What Makes a Better Nanobody Against a CBS Domain-Containing Protein

A methionine on a helix, with its flexible, oily side chain, marks this site on a CBS domain-containing protein from Nitrospirota. The binder is a nanobody. Every structure and outcome below comes from computer prediction rather than laboratory measurement.

Target sequence: MAGSGGPIQRPLAMMMRPITRTVHPDDTLLAVARQLRDARVGAMLVADHGDYVGIVSEADLVRKAMASGAAAEQVMARSVMSAPVMTIDIARSAHEASDVMAERGIRHLVITEEGRVVGMISVRDLLRYFKNWGTL

Starting nanobody: QVKLEESGGGLVQAGRSLRLSCAASEHIFRFVAMGWFRQAPGKERESVAVILIERDSTSYADSVKGRFTISRDNAKKTLYLQMNSLKPEDTAVYYCAANVVGPEPYTSWGQGTQVTVSS

In silico complex, binder last:
């Protein structure tokens, strides 16, 4: 059965961000917001005992906490995170990642290699890749 | 701004070998991944081989598995592509690329080096 090994292999590897920081399910949203600010990212993985249990984004903070009037120091990441994490295999193309994000209405995907998390990619990362395509 | 410079291309007979080099202006440990890509006339650019730097894991296009080997020399800031058992269909411009870490990550591309395989 051929067909999964198309001409573009590992283009996600060339644009993904490494996982260098995570937050804990019991971190307050204030702590999460500070981590997002300091890392200059729009989303961060939520890790518990070596497992990635969810993803929390700037949109989650706005839509699920601030819009409801919740105090950022009183709400925990587990309460607003998206779970389970949405993944895409590193061998899939940037176009496939874009399609998944559009179909699911999400702005971030976790990149896996043989089931192991190796990075994360955002809509902004995809736009950067497509915009910089022939500028060499 | 990371610069990448390919070298080692040329004209070679089918069945022979060639090694491409890609010199980087920065230490390779600063990259998430590096890879070799190629573009034949009238075709889209395609991935040939990719290495994830921290994990040192490699992958290859089906068409080159068993013939090509990606490797690196951290001290020389150089990525290599060893191309054995070359075929005319390997004829293309070969590009080196790196996924550069930073506050605003980006992909750096080299200028390309021509590989022409004659029958």
């Amino acid at each position: 059965m051929a067909g999964s090994g198309g001409p573009i292999q590992r283009p996600l590897a060339m644009m993904m961000r490494p996982i260098t920081r995570t937050v804990h399910p019991d971190d307050t949203l204030l702590a999460v917001a500070r981590q997002l600010r300091d890392a200059r990212v729009g989303a961060m993985l939520v890790a518990d005992h070596g497992d990635y249990v969810g993803i929390v984004s700037e949109a989650d903070l706005v839509r699920k906490a601030m819009a409801s009037g919740a105090a950022a120091e009183q709400v925990m990441a587990r309460s607003v995170m998206s779970a389970p994490v949405m993944t895409i295999d590193i061998a899939r193309s940037a176009h496939e990642a874009s399609d998944v994000m559009a179909e699911r209405g999400i702005r971030h995907l976790v990149i896996t290699e043989e089931g192991r998390v190796v990075g994360m990619i955002s809509v902004r990362d995809l736009l950067r890749y497509f915009k910089n395509w022939g500028t060499l | 701004q990371v610069k990448l410079e390919e070298s080692g291309g040329g004209l070679v007979q089918a069945g022979r070998s060639l090694r491409l080099s890609c010199a980087a202006s920065e230490h390779i440990f600063r990259f998430v991944a590096m890879g070799w890509f190629r573009q034949a006339p009238g075709k889209e650019r395609e991935s040939v081989a990719v290495i994830l730097i921290e994990r040192d894991s490699t992958s290859y296009a089906d068409s080159v598995k068993g013939r090509f080997t990606i490797s690196r020399d951290n001290a020389k800031k150089t990525l290599y592509l060893q191309m054995n058992s070359l075929k005319p269909e390997d004829t293309a411009v070969y590009y080196c690329a790196a996924n550069v870490v930073g506050p605003e990550p980006y992909t750096s591309w080299g200028q390309g080096t021509q590989v022409t395989v004659s029958s």

That methionine is the target's M14. Numbering runs sequentially along each chain, not by an antibody scheme. All changes are in the nanobody, and each mutant is built from and compared with the best design so far, called the template.

1. What does N99D do in CDR3, where N99 hydrogen-bonds to the backbone of the target's A13, M14 and M16 and rests against M14 and M15? The mutant ranks far lower, with no reliable binding pose. Aspartate is about the same size but charged, and it cannot donate hydrogen bonds, which suggests that the target's backbone needs a donor here.

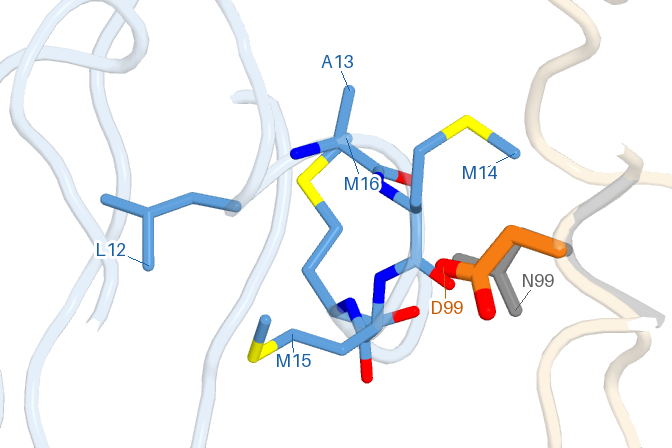
N99D overlaid on the template's pose near target A13, M14 and M16, with the old side chain gray, the new one orange and target residues blue. Dashes in these pictures mark polar contacts in a single prediction; some don't hold up in repeat predictions, and the text doesn't count them.

2. How does S57T+N99W+P105L fare? In CDR2, S57 hydrogen-bonds to the target's E113, while in CDR3, N99 holds the backbone around M14 and P105 lies against the target's R17. Together the changes are expected to hurt badly, and the complex cannot be modelled with confidence. Replacing the small amide at 99 with a bulky ring is a plausible cause, though no change is tested alone.

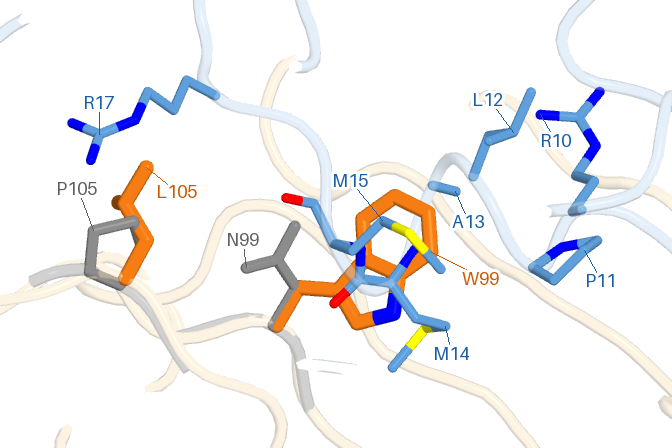
N99W and P105L overlaid on the template's pose, with target A13, M14, M15 and R17.

3. Can N99V, with a compact nonpolar side chain, stand in for the amide that bonds to the target's A13, M14 and M16? It ranks far lower and yields no dependable pose. Valine adds neither charge nor much bulk, so the lost hydrogen bonding is the likely problem, as with aspartate.

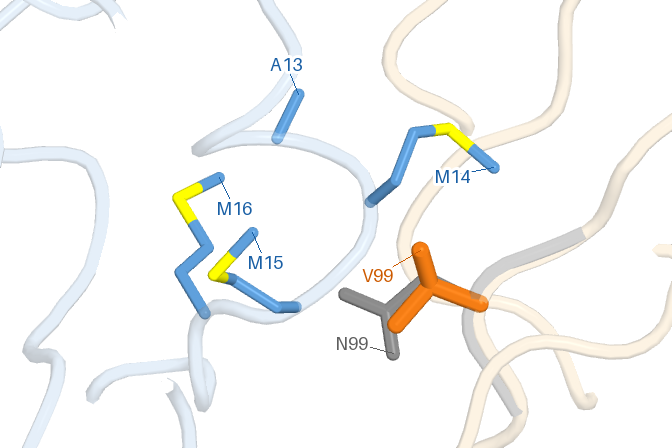
N99V overlaid on the template's pose beside target A13 through M16.

4. What comes of T107V in CDR3, where the threonine hydrogen-bonds to the backbone of the target's M14? This mutant ranks far higher and becomes the template. V107 makes nonpolar contact with M14, while N99 loses its contact with the target's M15. Valine keeps threonine's shape but has a methyl in place of the hydroxyl, so this spot seems to value an oily surface above that hydrogen bond.

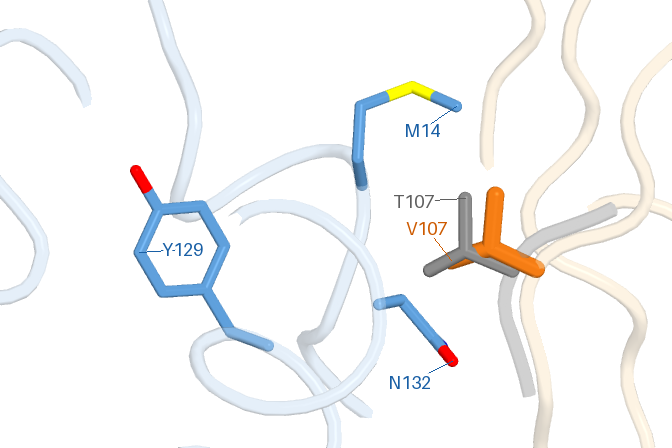
T107V with target M14, Y129 and N132.

5. What is the effect of R55W+S57N+A98M? In this template, R55 of CDR2 forms a salt bridge with the target's E113, touches V118 and sits near the like-charged R116. S57 hydrogen-bonds to the target's R10 and E113, and A98 of CDR3 only grazes M14. The combination ranks far lower, and its placement on the target is uncertain. Disturbed bonds to E113 or crowding near M14 could be responsible, but the changes cannot be separated.

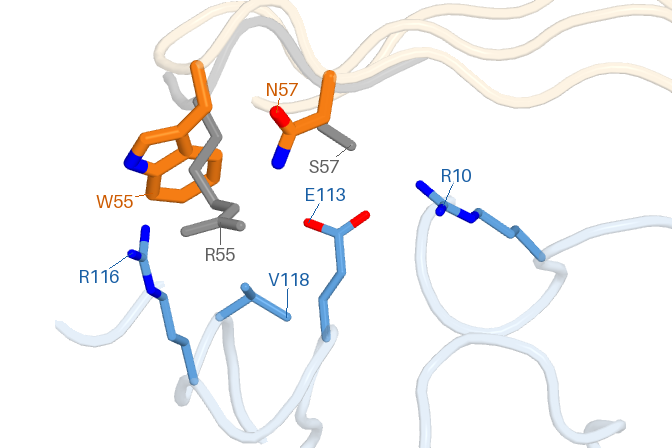
R55W and S57N overlaid on the template's pose, with target R10, E113, R116 and V118.

6. Where does R30S+R55F+Y106H land? Neither R30 in CDR1 nor Y106 in CDR3 has a lasting contact with the target, while R55 pairs with E113 and lies by R116 and V118. The set is expected to help, and all of it passes into the new template. F55 gives up the salt bridge and lies against the target's R116 and V118, while S30 and H106 make no regular contact. The binder's N99 and the backbone of its V100 also gain hydrogen bonds to the target's R17. A neutral ring may suit this strand by covering V118 without repelling R116, although the credit belongs to the whole set.

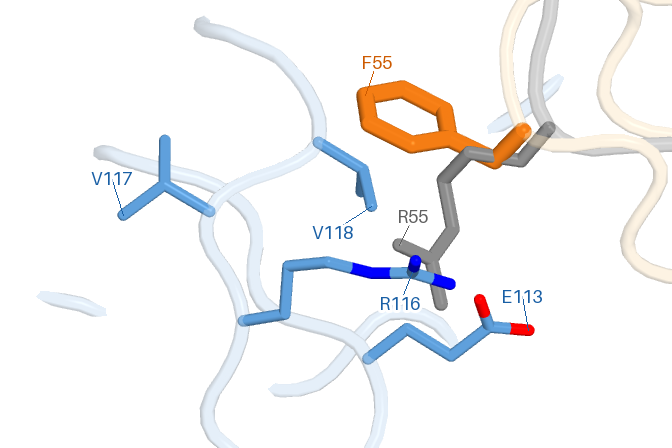
R55F with target E113, R116, V117 and V118.

7. What happens with S59R in CDR2, where the serine touches and hydrogen-bonds to the target's R10? The mutant ranks higher and takes over as the template. R59 lies along the target's I90 and A91 and forms a salt bridge with E113. The framework contacts shift too: the binder's F37 meets the target's P11, E44 meets Q9, and S47 trades its bonds to P7 and Q9 for a backbone bond to I8. Arginine probably helps because its long stem covers a nonpolar loop while its tip supplies the charged partner that E113 lost in mutant 6.

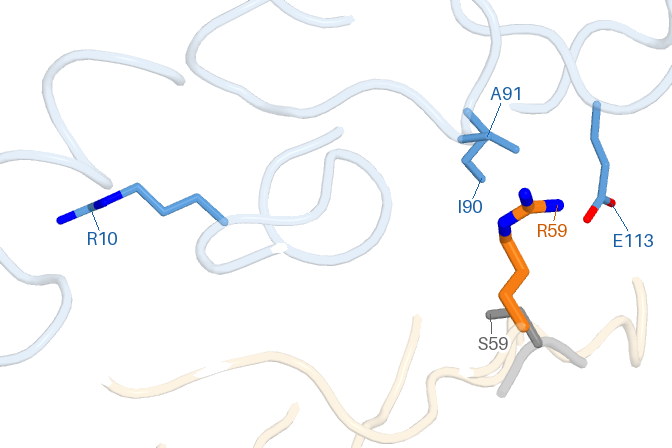
S59R with target R10, I90, A91 and E113.

8. How does the template respond to F55Y+A97V+N99W? F55 covers the target's R116 and V118, A97 in CDR3 just brushes M14, and N99 bonds to the backbone around M14. The mutant ranks far lower, with no trustworthy model of the complex. Losing N99 could be enough, given mutants 1 and 3, so this says little about the other changes.

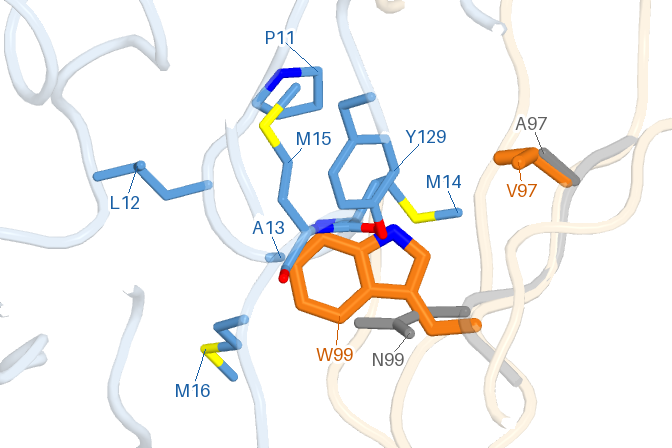
N99W and A97V overlaid on the template's pose, with target A13, M14, M16 and Y129.

9. What follows from A33F+G35L+V100Y? In CDR1, A33 sits against the target's A13 and G35 has only a glancing contact with M14, while V100 in CDR3 has no consistent partner. A large drop in rank follows, and no clear pose emerges. Every change adds bulk, so crowding against the helix is a reasonable guess.

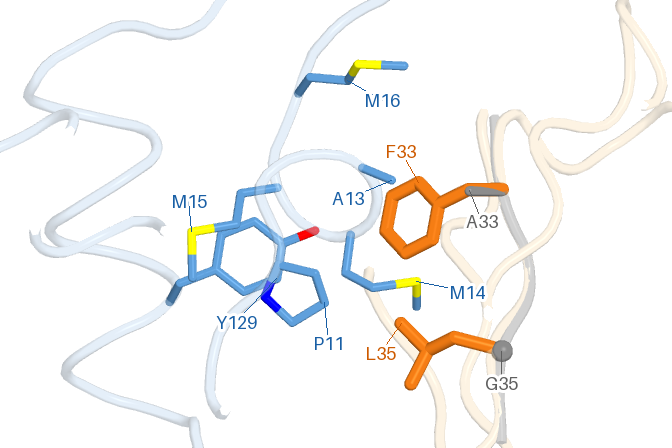
A33F and G35L overlaid on the template's pose, with target P11, A13, M14 and M16.

10. What about G35P+L52G+P105V? G35 is just within reach of the target's M14, L52 in CDR2 nestles among A13, M16, I90 and V118, and P105 now rests on R128. These changes are expected to hurt greatly, leaving the binding pose in doubt. Glycine removes leucine's nonpolar contacts, and adding or removing proline may reshape the backbone, but the cause remains unresolved.

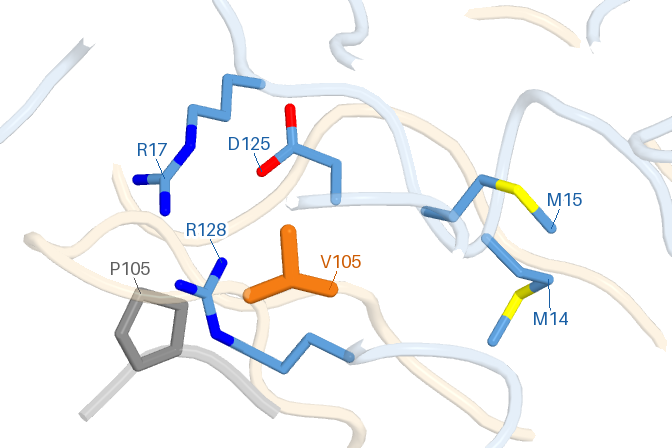
P105V with target M14, M15, R17, D125 and R128.

11. What does A33L do alone, at the spot where the alanine meets the target's A13? It ranks far lower, and the prediction finds no convincing arrangement. There seems to be little room beyond a methyl group here, which would also fit the result with phenylalanine in mutant 9.

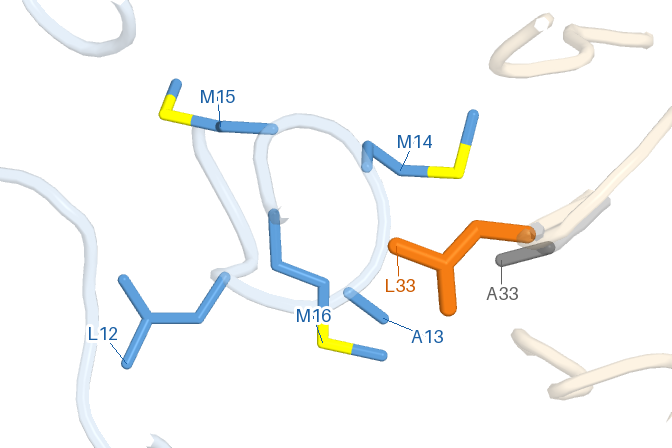
A33L overlaid on the template's pose beside target L12 through M16.

12. How does V107W play out, given that the valine now touches the target's M14, Y129 and W133? The mutant falls far below the template and has no reliable pose. Although the surroundings are largely nonpolar, tryptophan's rigid double ring is probably too big for the space.

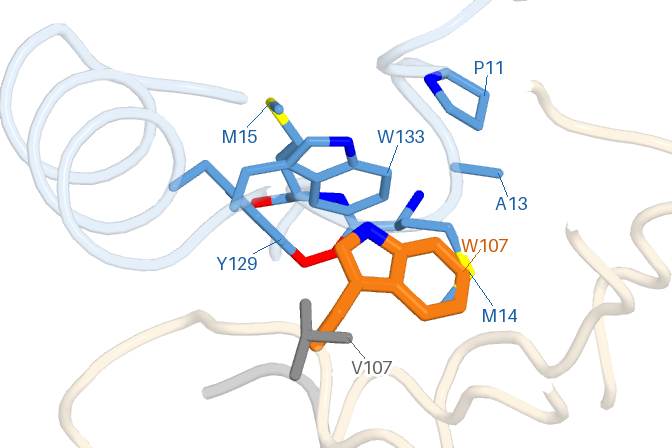
V107W overlaid on the template's pose, with target M14, Y129 and W133.

13. What does F55W do where the phenylalanine covers the target's R116 and V118? It ranks about the same, so the template stays. W55 touches the same residues. Elsewhere, the binder's R59 loses its salt bridge with E113, and its D62 gains a hydrogen bond to the backbone of the target's G5. This position appears to have room for either ring, so tryptophan alone is unlikely to explain mutant 5, although that had a different template.

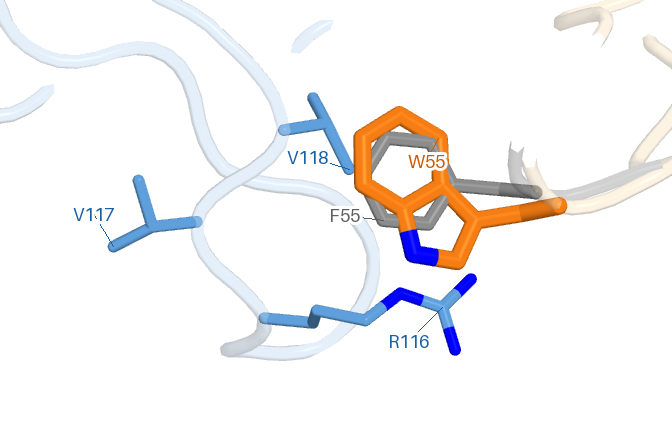
F55W with target R116, V117 and V118.

14. How does V107L compare with the valine set among the target's M14, Y129 and W133? The rank is essentially unchanged, and the template keeps valine. L107 touches the same residues, while N99 loses its hydrogen bond to the M14 backbone. The pocket apparently accepts a slightly longer aliphatic side chain without rewarding it.

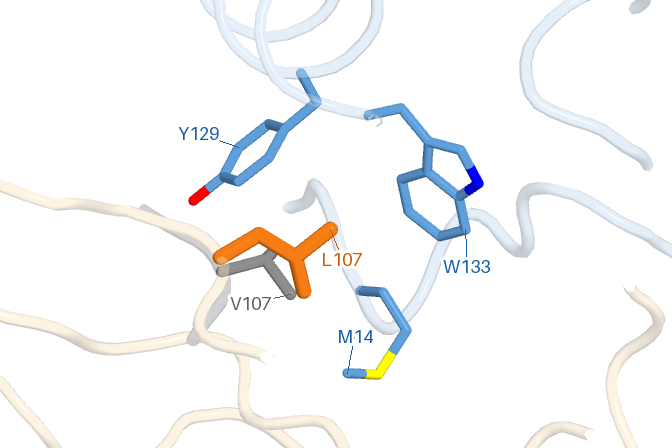
V107L with target M14, Y129 and W133.

15. What results from V101L in CDR3, where the valine leans on the target's P18? The mutant is about level with the template and is not carried forward. L101 also touches P18, and its extra carbon seems to find no new partner.

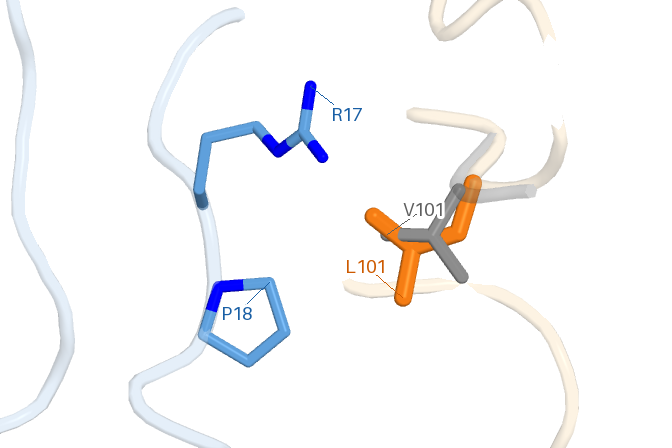
V101L with target R17 and P18.

The best design overall is mutant 7, which carries R30S+R55F+S59R+Y106H+T107V. It ranks far higher than the starting nanobody, and its interface is predicted with confidence.

Final nanobody: QVKLEESGGGLVQAGRSLRLSCAASEHIFSFVAMGWFRQAPGKERESVAVILIEFDSTRYADSVKGRFTISRDNAKKTLYLQMNSLKPEDTAVYYCAANVVGPEPHVSWGQGTQVTVSS

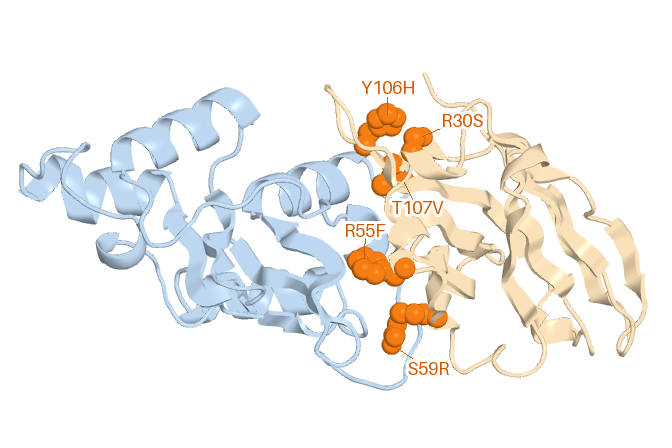
The final complex, with the target pale blue, the binder pale orange and the side chains that differ from the start as orange spheres.

The predictions favor a binder that fits closely around the target's M14. They call for asparagine at binder position 99 to bond with the backbone of A13, M14 and M16, a small alanine at 33 against A13, and valine or leucine at 107 among M14, Y129 and W133. In CDR2, they favor arginine at 59 to reach the target's I90, A91 and E113, and they accept phenylalanine or tryptophan at 55 over R116 and V118. The binder's L52 and S57 also make contacts worth preserving, though neither is tested alone, and valine and leucine serve about equally at 101. The changes to avoid, by these predictions, are replacing N99, enlarging A33 and putting a ring as large as tryptophan at 107.